# Substitutions in a minibinder against a Bacillales RNA polymerase

The starting design is a 71-residue minibinder that lays two helices and their connecting loop against a mostly helical surface of its target, an RNA polymerase protein from Bacillales, or possibly one domain of it.

Target sequence: MQEILVQRAKEGDAEAFAQLFSQFENDLYKMAYVYVGNEADALDVVQEVAYRSFKYIHSLQSVTYIKTWLMRIAINCATDLLKKREQILPCEAELEISEEPLEELPEKWALEDVMTKLTKEEKDVILLRFYHDYTLSQVAQVLQLKLGTAKTILYRALKKLKQALEQEVQG

Starting design: SRRERIRLQKALTATKLNLIKMLEIQMEALETGKEESPKQLRAVRMFVIYFAKAFRLAAQLGRAIAKEARQ

Binder helix 1 follows the target from K151 to V169, the loop reaches target R129 and K151, and helix 2 covers target F130 and Y131. All structures and binding effects described here are computed, and none has been measured. Each mutant is built on and compared with the working design, the best design up to that point.

## V44I

Binder V44, in helix 2, rests against target F130. The predicted outcome of V44I is a gain in binding. The binder shifts, and isoleucine touches target R129 as well as F130, probably because its extra carbon extends its reach. V44I enters the working design.

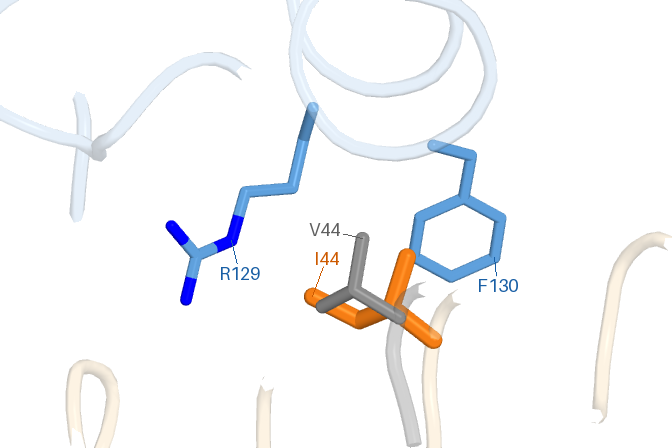
V44I beside target R129 and F130, with the old side chain in gray, the new one in orange and target residues in blue. Dashes in these pictures mark polar contacts in a single prediction; the text counts only contacts that most of the models share.

## E35A and E36I

In the binder loop, E35 makes a backbone hydrogen bond to target R129. E36 forms a salt bridge with that arginine, touches target T135 and hydrogen-bonds to the backbone of L136. With E35A and E36I, predicted association is strongly disfavored. The mutant cannot be placed reliably on the target. Losing the carboxylates plausibly unmoors the loop, although the two effects cannot be separated. Both glutamates stay.

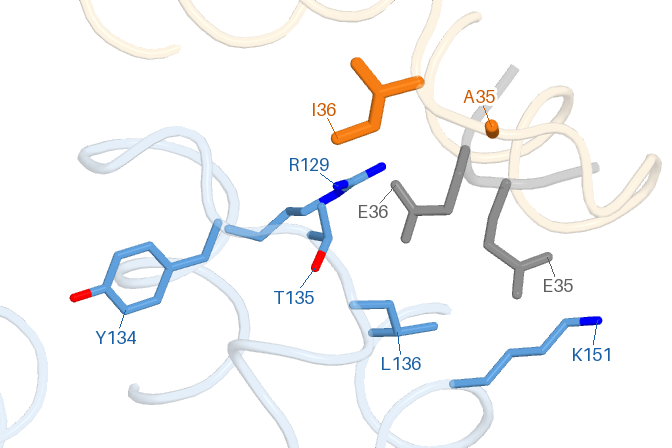
E35A and E36I with target R129, Y134, T135, L136 and K151.

## L23Y

Binder L23, in helix 1, lies against target L161 and K162. The computed binding outlook for L23Y is strongly negative. Tyrosine meets target L158 and K162 as the binder shifts. New contacts form elsewhere, but binder K16 loses its hold on target E168 and V169. The ring may be too bulky for the helix to sit as before. Leucine is retained.

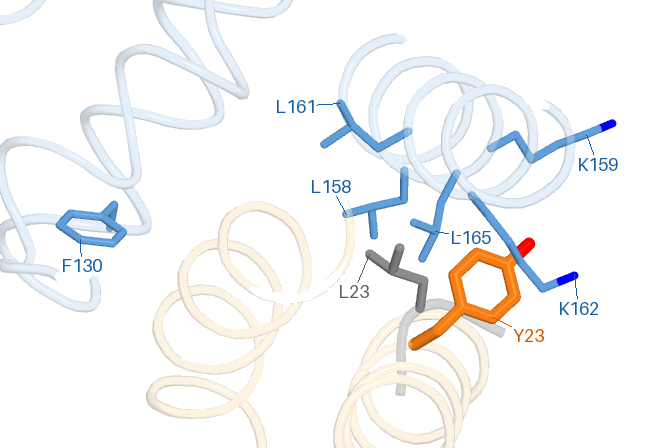
L23Y among target F130, L158, L161, K162 and L165.

## V48A and F51A

In helix 2, binder V48 touches target F130 and Y131, while F51 touches target A110, L111 and V114. For the mutant carrying V48A and F51A, predicted affinity stays about level. In a shifted pose, A48 keeps target Y131, A51 keeps target L111, and binder F55 picks up target W109. That new contact may offset the lost packing. Neither substitution is carried forward.

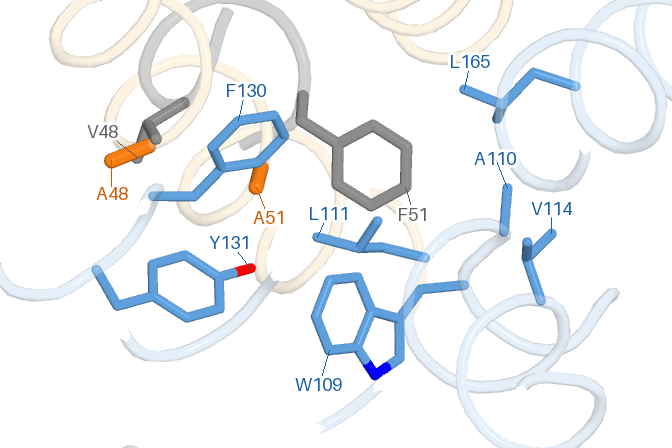
V48A and F51A near target W109, A110, L111, V114, F130 and Y131.

## L30K

Binder L30, late in helix 1, nestles against target K151, L154 and Y155. Modelling suggests that L30K severely hinders recognition of the target. No dependable bound arrangement emerges. A likely reason is that lysine brings a positive charge into a largely nonpolar patch, close to the like charge of target K151. L30 remains.

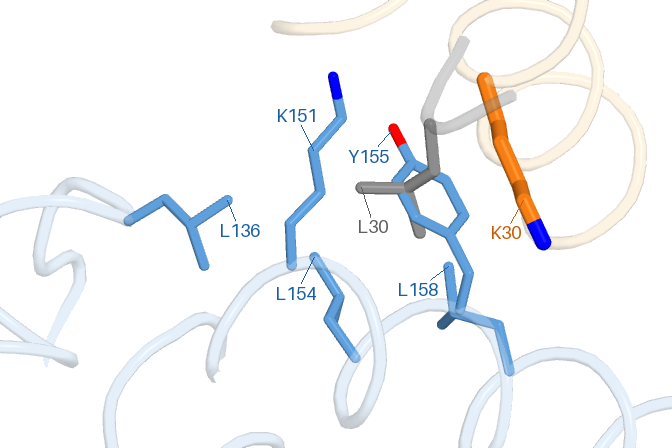
L30K with target L136, K151, L154, Y155 and L158.

## E31V

Binder E31, in helix 1, leans on target Y155 and hydrogen-bonds to it. The expected outcome of E31V is no real change in binding. Valine still touches the tyrosine without the hydrogen bond, and a shift brings binder F55 against target L111. The bond may be worth little, or the new packing may compensate. The working design keeps E31.

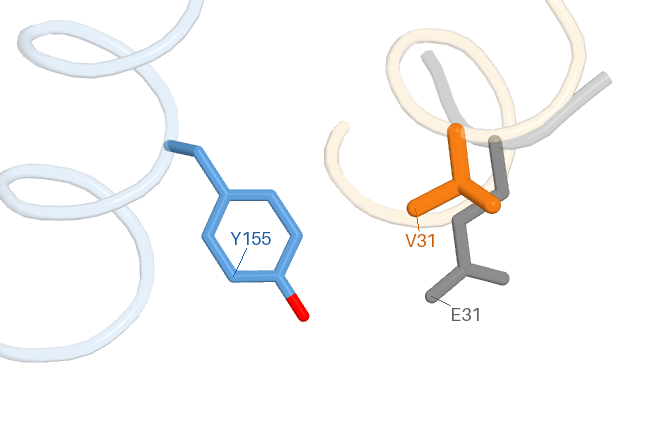
E31V beside target Y155, with the old binder superimposed on the new pose.

## Q40N

Binder Q40, in helix 2, has no consistent contact with the target. For the binder carrying Q40N, modelled association is favored over the working design. Asparagine only grazes target R129, but the pose shifts: binder Q26 gains target L158, and binder L30 leaves target K151. These contacts do not clearly explain the gain. Q40N joins V44I in the working design.

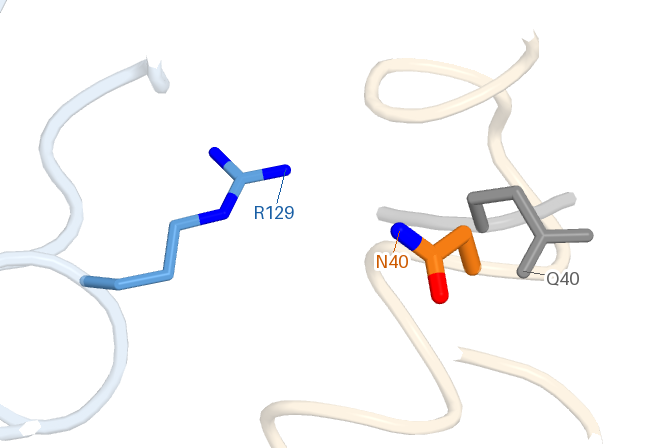
Q40N next to target R129.

## L30I

Binder L30 now contacts target L154 and Y155. The predicted binding outlook for L30I is neutral. Isoleucine keeps the same partners, and binder E35 adds packing against target L136 and K151. The patch apparently accepts another nonpolar side chain of the same size. The working design is unchanged.

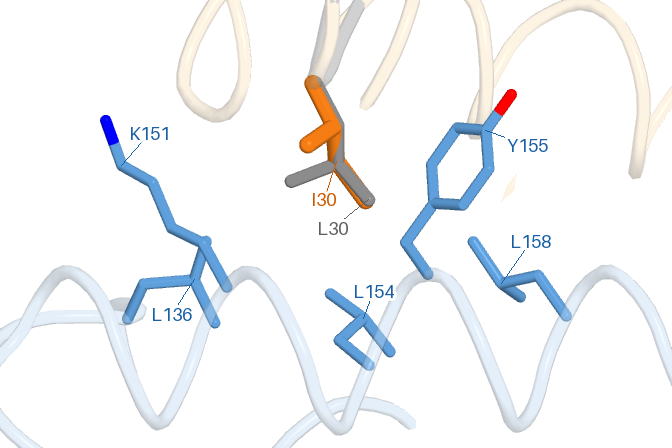
L30I among target L136, K151, L154, Y155 and L158.

## K16L

Binder K16, in helix 1, lies along target L165, E168 and V169, forming a salt bridge with E168. For the K16L mutant, computed affinity holds roughly steady. Leucine touches E168 and V169 but gives up L165 and the salt bridge. The charge pair probably adds little, as is common where water competes for surface charges. K16 is retained.

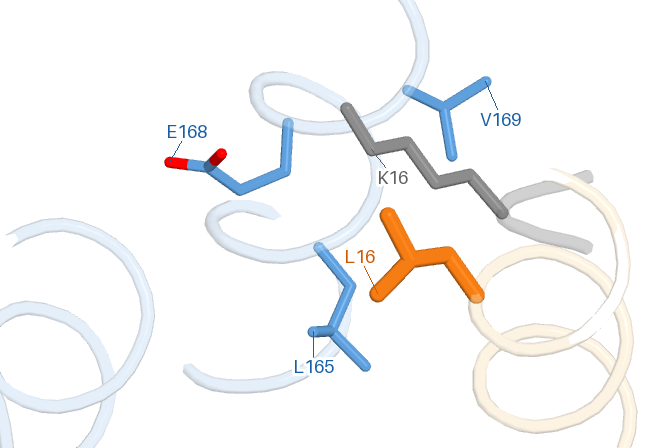
K16L alongside target L165, E168 and V169.

## Q26W

Binder Q26, in helix 1, meets target F130 and L158. Modelling suggests that Q26W hinders recognition. Tryptophan keeps those partners and adds target R129 and L154, while binder L30 gains packing and a backbone hydrogen bond with target K151. However, binder E35 loses its salt bridge to K151, and binder I44 leaves target F130. The large ring seems to cost its neighbors more than it contributes. Q26 stays.

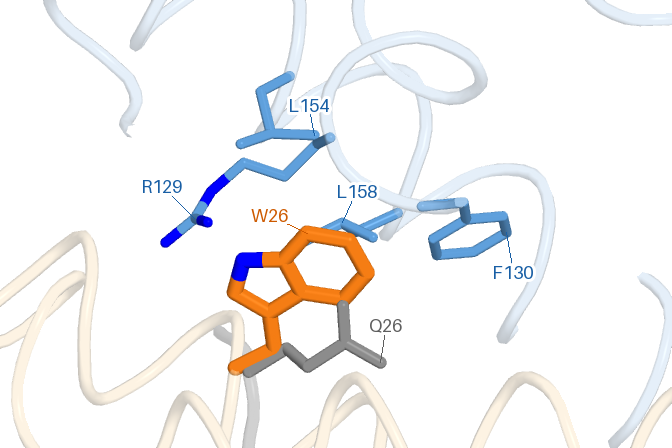
Q26W with target R129, F130, L154 and L158.

## E36L and N40V

Binder E36 ties the loop to target R129, T135 and the L136 backbone, while N40 in helix 2 just brushes R129. The predicted outcome of E36L with N40V is a large loss of binding. Leucine retains only T135, valine still brushes R129, and the salt bridge from binder E35 to target K151 disappears. Loss of the loop's polar bonds is a plausible cause, though N40V may contribute. Neither substitution is kept.

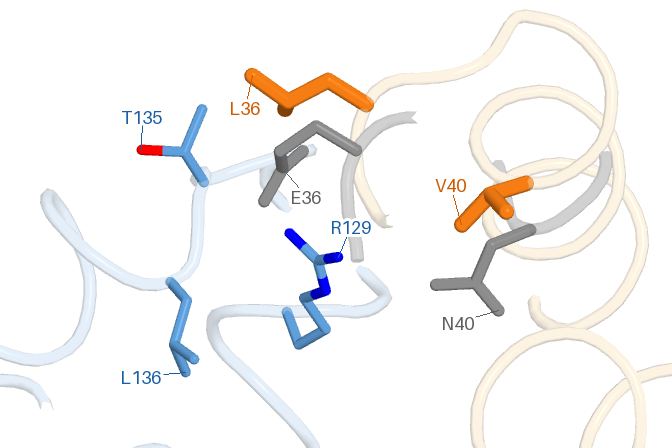
E36L and N40V near target R129, T135 and L136.

## M27L

Binder M27, in helix 1, sits against target Y155, L158 and K159. With M27L, predicted association is on par with the working design. Leucine reaches the same residues, suggesting that either medium-sized nonpolar side chain can cover this surface. Methionine remains.

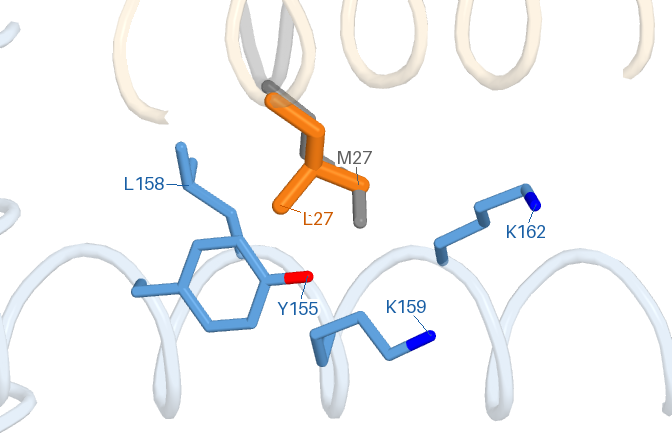
M27L beside target Y155, L158, K159 and K162.

## I44V

Binder I44 spans target R129 and F130, and I44V restores the starting residue. The modelled binding outlook is negative. Valine touches only F130, although binder L30 regains target K151. Together with V44I, this supports the inference that reaching R129 is useful. Isoleucine stays in the working design.

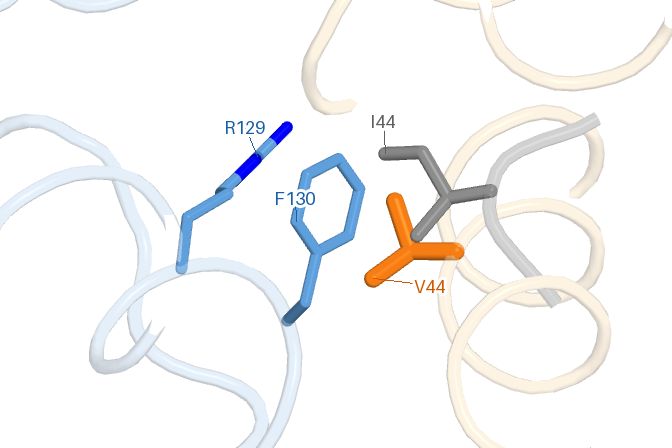
I44V next to target R129 and F130.

## L19W

Binder L19, in helix 1, contacts target L165. For the L19W mutant, predicted affinity falls sharply. Tryptophan keeps L165 and reaches target L111, while binder K16 loses its packing against target E168. The ring may crowd the interface, but these modest contact changes do not account for so large a loss. L19 is retained.

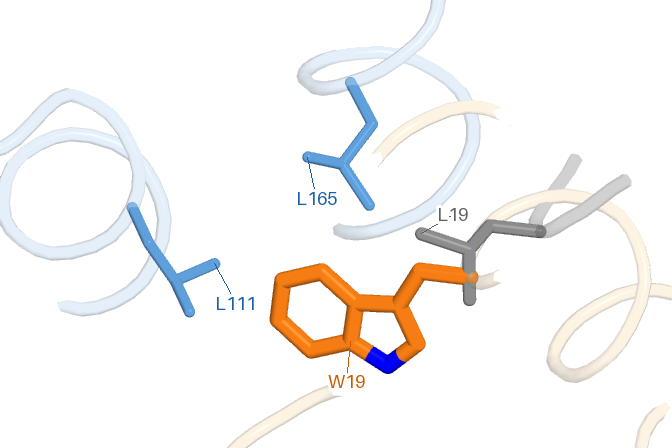
L19W with target L111 and L165.

## F51A and F55K

In helix 2 of the working design, F51 touches target L111, and F55 has no persistent target contact. Modelling suggests that F51A with F55K enhances recognition. Lysine settles against target A110, which alanine only skims. Replacing two aromatic rings may let the helix fit this region more comfortably. Neither substitution can take the credit alone, since the earlier F51A mutant had a different partner substitution and background. Both enter the working design.

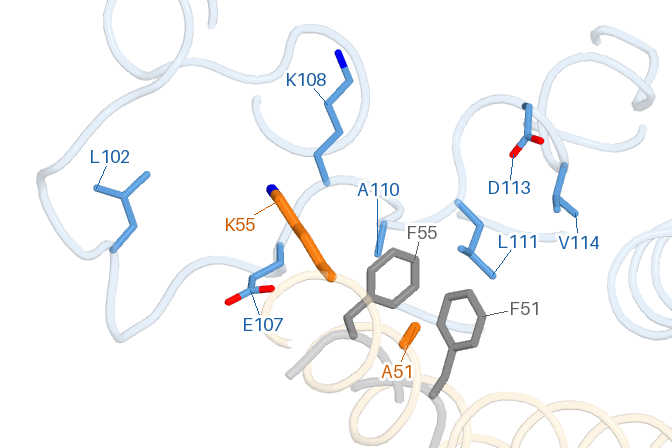
F51A and F55K near target E107, K108, A110, L111, D113 and V114.

## L23F

Binder L23 still rests on target L161 and K162. The computed outcome of L23F is a loss of binding. Phenylalanine keeps both partners and adds target L158 and L165, so touching more residues need not mean fitting better. As with tyrosine, a rigid ring probably suits this space less well than leucine, which stays.

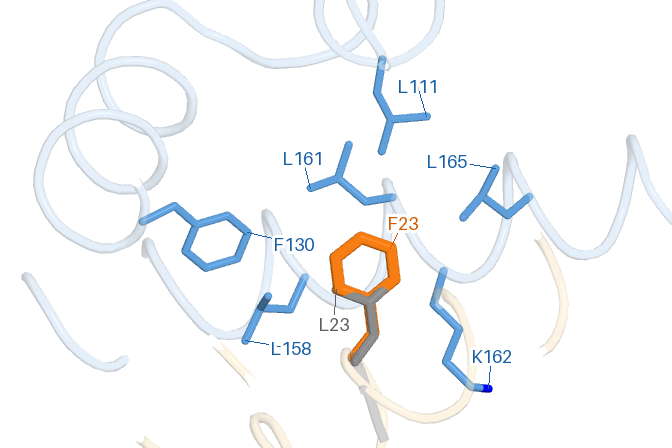
L23F among target F130, L158, L161, K162 and L165.

## L23W and I44N

Binder L23 contacts target L161 and K162 from helix 1, and I44 contacts target R129 and F130 from helix 2. With L23W and I44N, predicted association is strongly disfavored. Tryptophan lies against target L158, K159 and K162 and hydrogen-bonds to the L158 backbone, while asparagine keeps only F130. Binder I20 loses target E166, and binder E24 loses its packing and salt bridge with K162. Excess bulk at 23 and reduced reach at 44 may both contribute. Neither substitution is adopted.

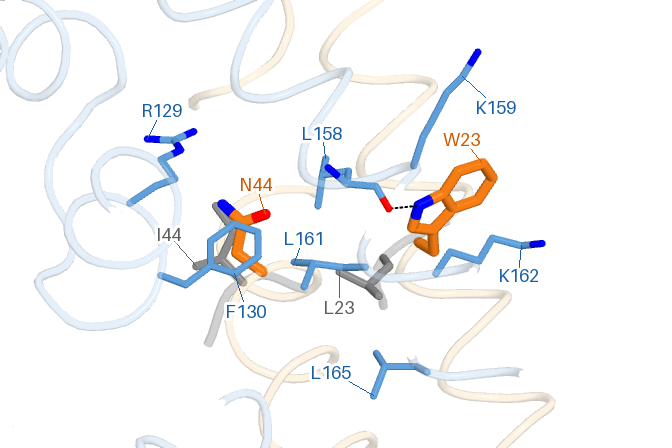
L23W and I44N with target R129, F130, L158, K159, L161 and K162.

## V48I

Binder V48, in helix 2, lies against target F130 and Y131. The predicted binding outlook for V48I is neutral. Isoleucine touches F130 but no longer Y131, so the added carbon appears to find no useful space to fill. Valine remains.

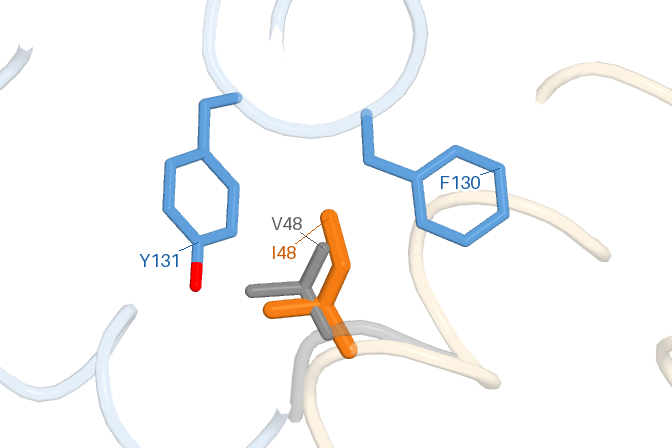
V48I beside target F130 and Y131.

## The design with Q40N, V44I, F51A and F55K

The best design overall carries these four substitutions, all in helix 2. It is predicted to bind far better than the starting design, and its interface is modelled with confidence.

Final design: SRRERIRLQKALTATKLNLIKMLEIQMEALETGKEESPKNLRAIRMFVIYAAKAKRLAAQLGRAIAKEARQ

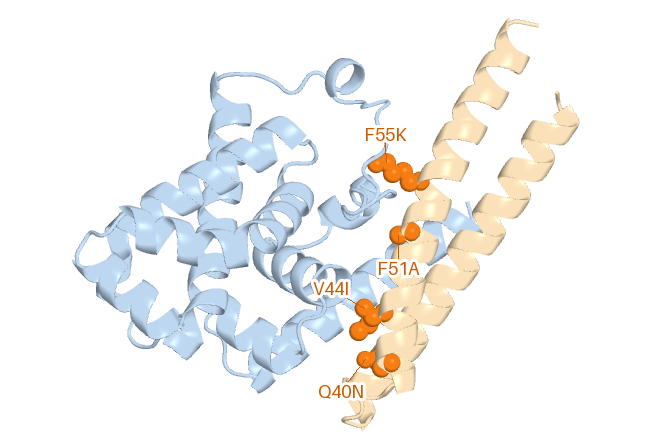
The whole final complex, with the target in pale blue, the binder in pale orange and side chains that differ from the start as orange spheres.

## What the target wants from a binder

Along helix 1, the predictions favor medium-sized nonpolar side chains, with binder L19, I20, L23, M27 and L30 covering the target from L154 to E166. Leucine at 27 and isoleucine at 30 are tolerated. Aromatic rings at 23, tryptophan at 19 or 26, and lysine at 30 are best avoided. The polar bonds of binder K16 and E31 each appear dispensable.

In the loop, the predictions favor keeping E35 and E36, which pair with target K151 and R129, although these glutamates change only in double mutants. In helix 2, they favor asparagine at 40, isoleucine at 44 against target R129 and F130, and alanine at 51 together with lysine at 55 near target A110, while position 48 appears more permissive. Overall, they favor a charged loop flanked by closely fitting aliphatic side chains over added aromatic bulk.